User: The target is a bacterial cytosine methyltransferase.

Target sequence: MRLHNRKSLKQRRKELRNSATPAEAQLWNALKKRQLAGRKFRRQHSIGPYIVDFYCPDERLAIELDGASHDGPLRSEYDAERQAYLEAKDIRVIRFENKQVFEDPDGVLAYIEKQFRE

Starting minibinder: MKLKKKIAKEISKLFEKELEKAIKENKGSSSYSLYDDFEKAFKKVQEKIIEKYGDSDELDDLLLDVMGKAWKKYKKRQ

Folding the sequences together gives this model.
């Protein structure tokens, strides 16, 4: 099934590539090549109409990074709709702030690994 | 390949230059953190490298690889 506005997903992926942050780069370097407990992560992965920052298919785990430039103290209506969609697909979503990843990468990785199913 | 390593060195050198510039511009400001300096420098490097070499998945991977290691290099020098 083709969406009428396929530009939105393809264009958003291009824009995400051009707007990567130091936190994204740091976390990706630690996740790529199955480095964390043998799990494969994909970057900027599409799930339905949404793109998540990182996704592990084997764990059905999505990871989202929030920058300091996002001033919302709570999820916006769009974020709530996005969260509900992913949860309906049995996908867990965990979130970290960019500065948290930058300042405490080992703690972030430990938390991610703790979410892995046995 | 040699081209990948050449571009990686160029990215690293440009990042060190842009990071030093960002740190100097924010010196004494309590509203900026080291992460903000890294983010500003990374964005400028990304823009310059994409302008020079074009936007591709391979270049994006290389940018992330070099920049993801930059924090460890910076901490080691401190």
């Amino acid at each position: 099934m083709r969406l009428h506005n396929r530009k939105s997903l393809k264009q958003r992926r291009k824009e995400l590539r051009n707007s990567a942050t130091p936190a994204e780069a740091q976390l990706w370097n630690a996740l790529k090549k199955r480095q964390l407990a043998g799990r494969k992560f994909r970057r900027q992965h599409s799930i339905g109409p949404y793109i998540v920052d990182f996704y592990c298919p084997d764990e059905r785990l999505a990871i989202e990074l929030d920058g300091a430039s996002h001033d919302g103290p709570l999820r916006s209506e769009y974020d709530a709709e996005r969260q509900a969609y992913l949860e309906a697909k049995d996908i867990r979503v965990i979130r970290f702030e960019n500065k948290q990843v930058f300042e405490d990468p080992d703690g972030v990785l430990a938390y991610i690994e703790k979410q892995f199913r046995e | 390949m040699k081209l990948k390593k050449k571009i990686a060195k160029e990215i690293s050198k440009l990042f060190e230059k842009e990071l030093e510039k960002a740190i100097k511009e924010n010196k004494g400001s309590s509203s900026y953190s080291l992460y903000d300096d890294f983010e500003k420098a990374f964005k400028k490097v990304q823009e310059k490298i994409i302008e020079k070499y074009g936007d591709s998945d391979e270049l994006d991977d290389l940018l992330l690889d070099v920049m993801g290691k930059a924090w460890k290099k910076y901490k080691k020098r401190q």

Expert: All structures and outcomes here are computed rather than measured, with a predicted interface score deciding each comparison.

User: The first step is L34Y. The binder's Leu34, in helix 2, only grazes target Phe102. What happens?

Expert: The variant is inferior to the starting design by the score. Tyr34 rests against Phe102, and binder Trp71 and Lys75 gain hydrogen bonds to the target, so the contacts don't explain the decline.

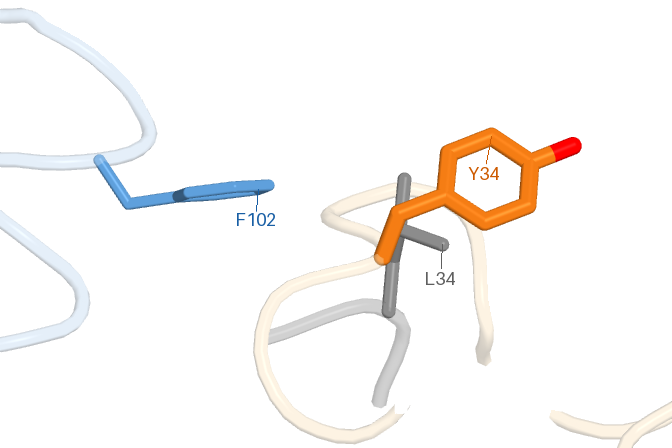
L34Y beside target Phe102, with the old side chain gray, the new one orange and target residues blue. Each close-up shows one of several predicted models, with close polar atoms joined by dashes; the discussion ignores those that don't recur across predictions.

User: What about G68V? Gly68, in binder helix 3, lightly touches target Ala25, Gln26 and Asn29.

Expert: The modelled interaction gets weaker. Valine contacts Ala25 and Asn29, but binder Leu64 and Asp65 lose their backbone hydrogen bonds to Asn29. A side chain here may hinder the helix's close approach.

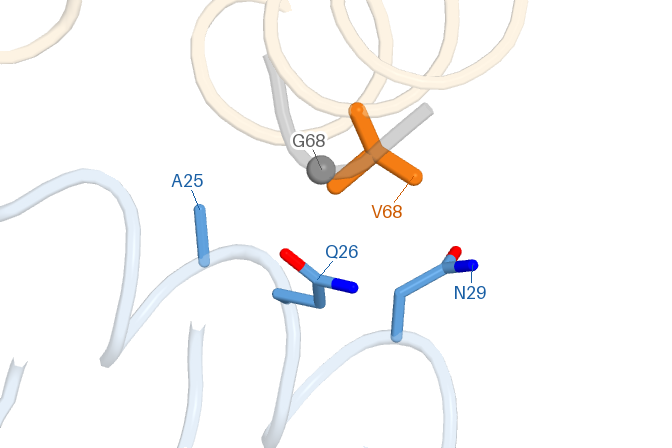
G68V with target Ala25, Gln26 and Asn29.

User: Binder Phe42, in helix 2, lies against target Ala20, Thr21 and Pro22. How does F42V fare?

Expert: It is far inferior by the score, and the binder cannot be placed reliably. Valine is probably too short to cover the surface beneath the ring.

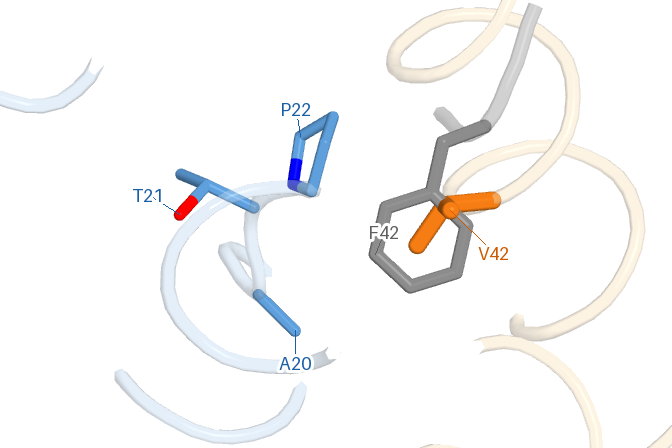
F42V with target Ala20, Thr21 and Pro22.

User: In helix 3, Asp65 forms a salt bridge with target Lys32 and a backbone hydrogen bond to target Asn29. What does D65W do?

Expert: It weakens the modelled interaction. Tryptophan only brushes those residues, so its bulk seems to offer little in place of the polar contacts.

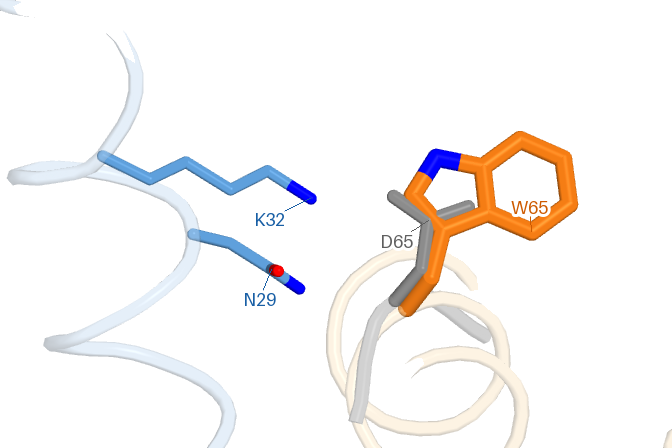
D65W with target Asn29 and Lys32.

User: And I50Y? Ile50, in helix 2, just reaches target Asn18.

Expert: The score is about level, and the edit is not kept. Tyrosine merely skims target Arg17 and Asn18, suggesting a peripheral position with room to spare.

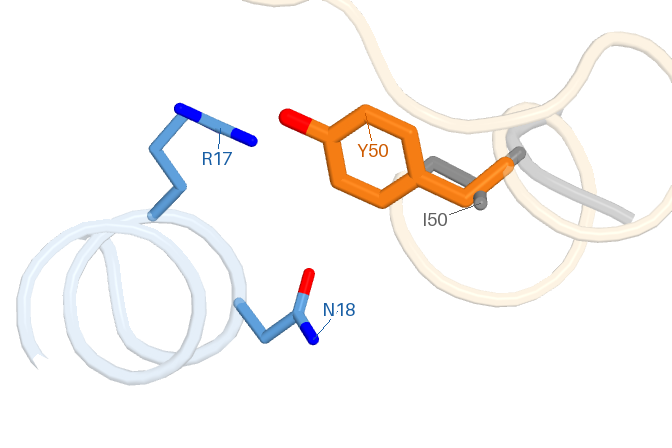
I50Y with target Arg17 and Asn18.

User: D36T changes a helix 2 aspartate that has slight contact with target Lys99. What follows?

Expert: The modelled interaction gets weaker. Thr36 has no lasting target contact. Despite gains elsewhere, binder Tyr35 loses target Lys99 and binder Phe38 loses target Phe102. The negative charge may help hold this end of the helix near the lysine.

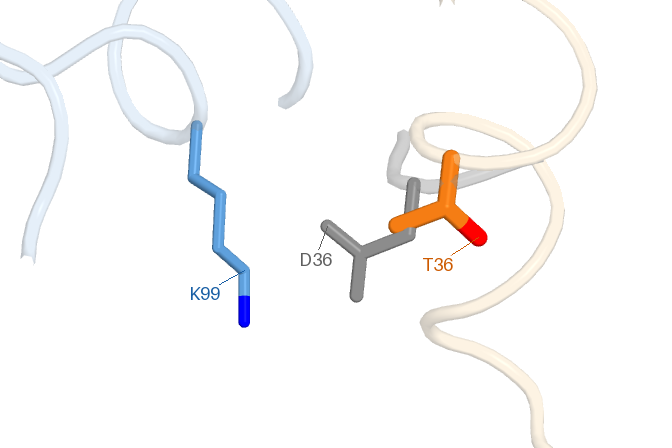
D36T with target Lys99.

User: What about K69N in helix 3, where Lys69 grazes target Asn29?

Expert: By the score, little changes, so the starting design stays. Asparagine grazes Asn29 too, and neither side chain appears to contribute much.

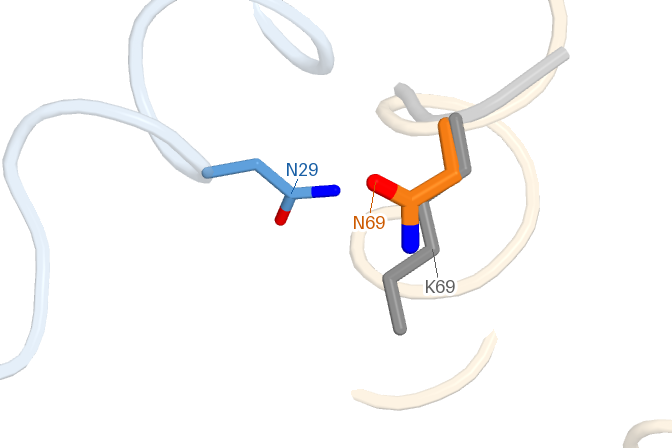
K69N with target Asn29.

User: Tyr35, in helix 2, nestles among target Pro22, Ala23, Asn98, Lys99 and Phe102. How does Y35Q compare?

Expert: The modelled interaction gets much weaker, with no dependable placement of the binder. The ring spans two separate stretches of the target sequence, which a slender, polar glutamine probably cannot do.

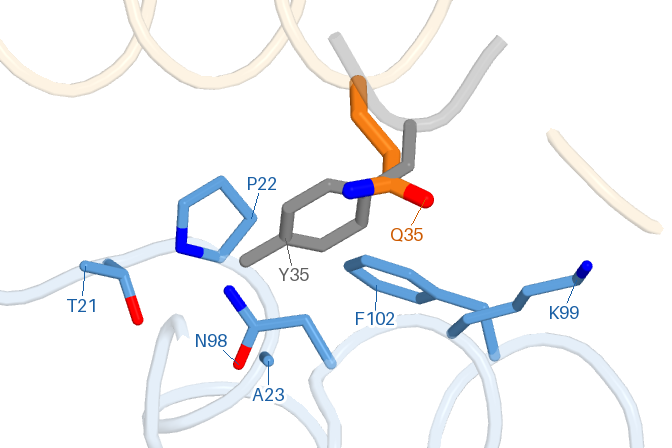
Y35Q with target Thr21, Pro22, Ala23, Asn98, Lys99 and Phe102.

User: Gln46, also in helix 2, hydrogen-bonds to the backbone of target Arg17 and leans on target Asn18. What does Q46E give?

Expert: A design that is inferior by the score. Glutamate makes only faint contact with target Arg17 through Ala20. It lacks glutamine's amide donor, which likely costs the bond to the backbone.

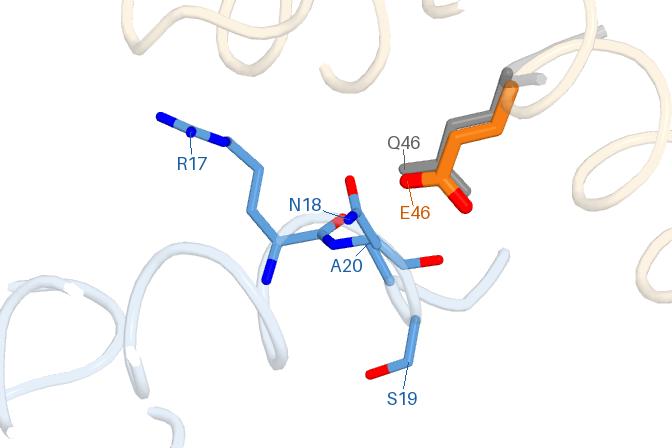
Q46E with target Arg17, Asn18, Ser19 and Ala20.

User: Asp60, in helix 3, contacts target Arg17 and forms a salt bridge with target Arg43. What does D60E do?

Expert: The modelled interaction gets stronger, making this the best design so far. Glu60 has the same partners, so the contacts alone don't explain the gain. Its extra methylene may let the charge reach Arg43 more comfortably.

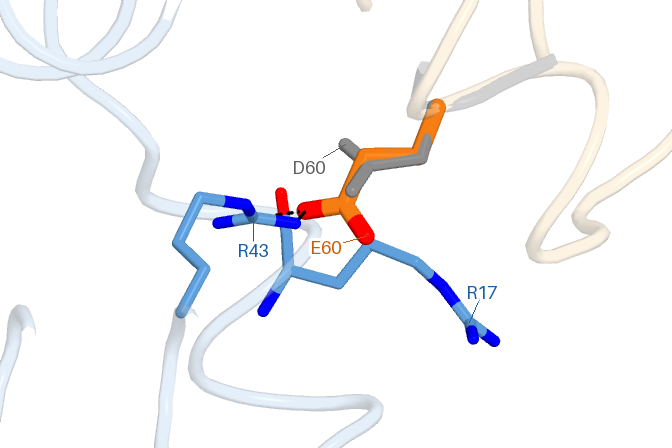
D60E with target Arg17 and Arg43.

User: With D60E carried forward, the next step is Y35K. Tyr35 keeps its neighbours and also hydrogen-bonds to the backbone of target Ala23.

Expert: This is far inferior by the score, and the predicted arrangement is uncertain. Lysine lacks the ring's flat face and may also bring an unwelcome positive charge near target Lys99.

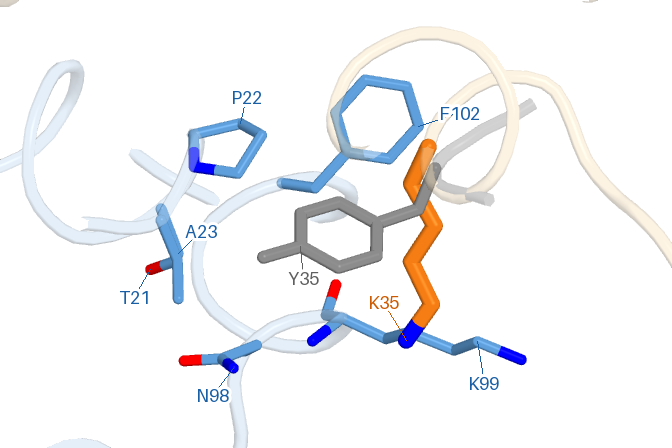
Y35K laid onto the earlier design's pose, with target Thr21, Pro22, Ala23, Asn98, Lys99 and Phe102.

User: Trp71, in helix 3, lies against target Gln26 and Phe102. How does W71R fare?

Expert: It is superior by the score and joins D60E in the best design so far. Arg71 hydrogen-bonds to the backbone of Phe102 and rests against that residue and target Pro105. Salt bridges also appear from binder Asp36 to target Lys99 and from binder Glu60 to target Arg17. Arginine plausibly suits this spot because its long stem can pack while its tip donates to a backbone carbonyl.

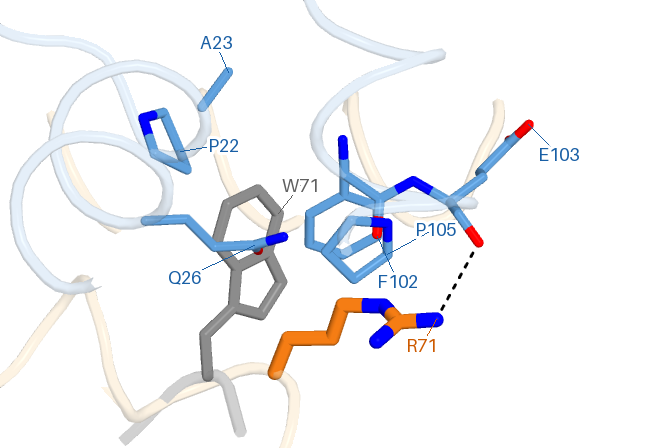
W71R with target Pro22, Ala23, Gln26, Phe102, Glu103 and Pro105.

User: On D60E+W71R, what about Y35M? Tyr35 still spans the patch around target Pro22 and Phe102 and bonds to target Ala23.

Expert: The modelled interaction becomes much weaker, and no trustworthy pose emerges. Taken with glutamine and lysine, this suggests that a flexible chain, even a hydrophobic one, cannot replace tyrosine's ring and hydroxyl.

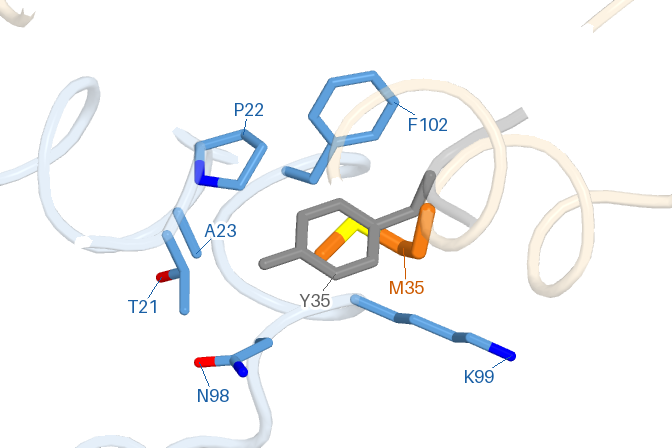
Y35M laid onto the earlier design's pose, with target Thr21, Pro22, Ala23, Asn98, Lys99 and Phe102.

User: Binder Asp65 now has just its salt bridge to target Lys32. What happens with D65T?

Expert: By the score, the result is far inferior. Thr65 makes no consistent target contact, and binder Tyr35 and Asp36 lose their polar links to target Ala23 and Lys99, respectively. These distant losses suggest that the whole binder shifts.

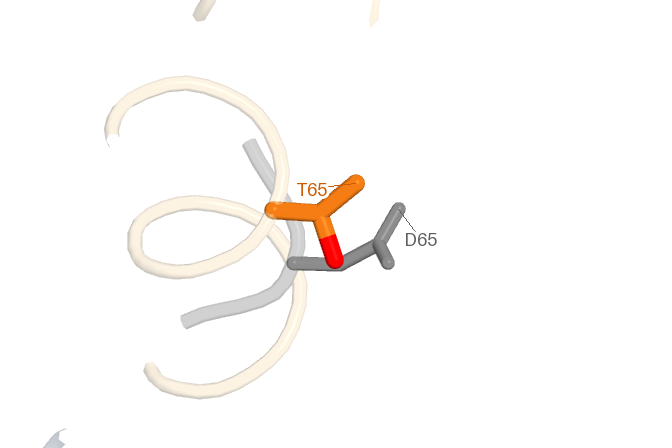
D65T, with the old binder laid onto the new pose and no target residue close enough to draw.

User: And D65K, replacing that same partner of target Lys32?

Expert: The modelled interaction gets far weaker. Lys65 finds no stable partner, the same two distant links disappear, and binder Leu34 loses target Phe102. Binder Asp61 pairs with Lys32 and binder Leu64 gains contacts, without making up the difference. Repulsion from Lys32 may contribute, though neutral threonine also fares badly.

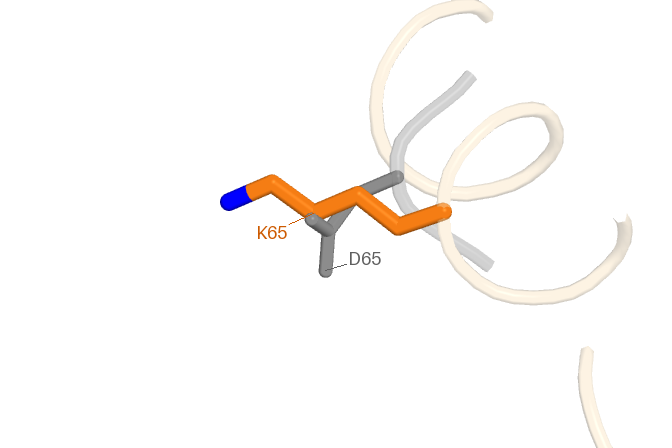
D65K, with the old binder laid onto the new pose and no target residue near enough to show.

User: In D60E+W71R, Leu34 sits against target Phe102. What does L34Y do in this setting?

Expert: It is again inferior by the score. Tyrosine also sits against Phe102, so the cause is unclear, although leucine's smaller shape may simply fit better.

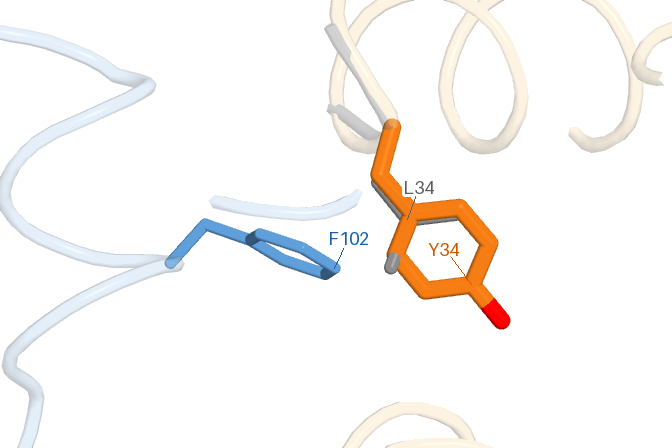
L34Y with target Phe102.

User: Leu64, in helix 3, contacts target Ala25, Trp28 and Arg43. How about L64F?

Expert: The modelled interaction strengthens, and D60E+W71R+L64F becomes the best design so far. Phe64 keeps those contacts, reaches target Ala20 and makes a backbone hydrogen bond to target Asn29. Binder Gln46 gains contact with target Ser19 and Ala20, and binder Asp55 with target Asn18, although binder Tyr35 loses its hydrogen bond. The larger ring probably fills the space beside Trp28 more completely.

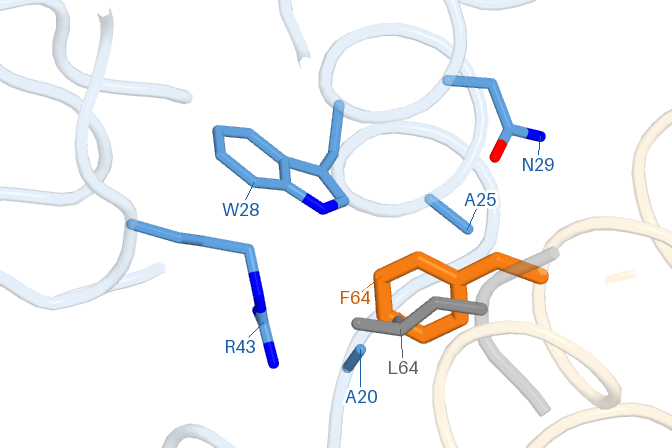
L64F with target Ala20, Ala25, Trp28, Asn29 and Arg43.

User: On that design, Asp65 still pairs with target Lys32. What does D65S do?

Expert: The score is essentially unchanged, and Asp65 stays. Serine only brushes target Asn29, so the salt bridge appears dispensable here. Either serine's small size or the presence of Phe64 might explain why it is tolerated when the earlier replacements are not.

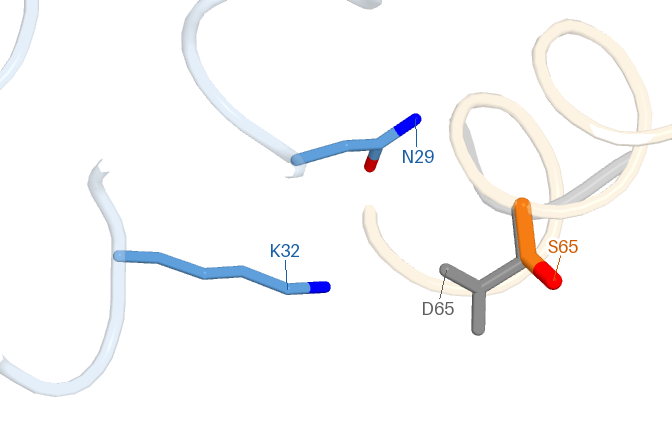
D65S with target Asn29 and Lys32.

User: Which design is best overall, and what does this target want from a binder?

Expert: D60E+W71R+L64F is best, far superior to the start by the score and with a confidently predicted interface.

Its sequence: MKLKKKIAKEISKLFEKELEKAIKENKGSSSYSLYDDFEKAFKKVQEKIIEKYGDSDELEDLLFDVMGKARKKYKKRQ

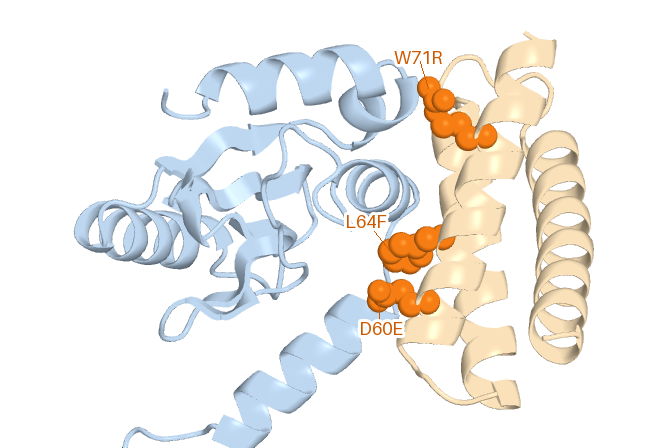
The whole final complex, with the target pale blue, the binder pale orange and the side chains that differ from the start as orange spheres.

The predictions favor aromatic rings at three binder positions: Tyr35 between target Pro22 and Phe102, Phe42 over target Ala20 to Pro22, and Phe64 beside target Ala25 and Trp28. Around them, they favor Glu60 reaching target Arg43, Asp36 near target Lys99, and the hydrogen-bond donors Gln46 and Arg71 facing the target's backbone.

On the binder, they disfavor flexible chains at 35, a small side chain at 42, an acid at 46, and extra bulk in place of Leu34 or Gly68. Position 65 suits aspartate, with serine tolerated in the final design, while tryptophan, threonine and lysine are unfavorable where tried. Positions 50 and 69 seem less demanding, though each is judged on a single edit.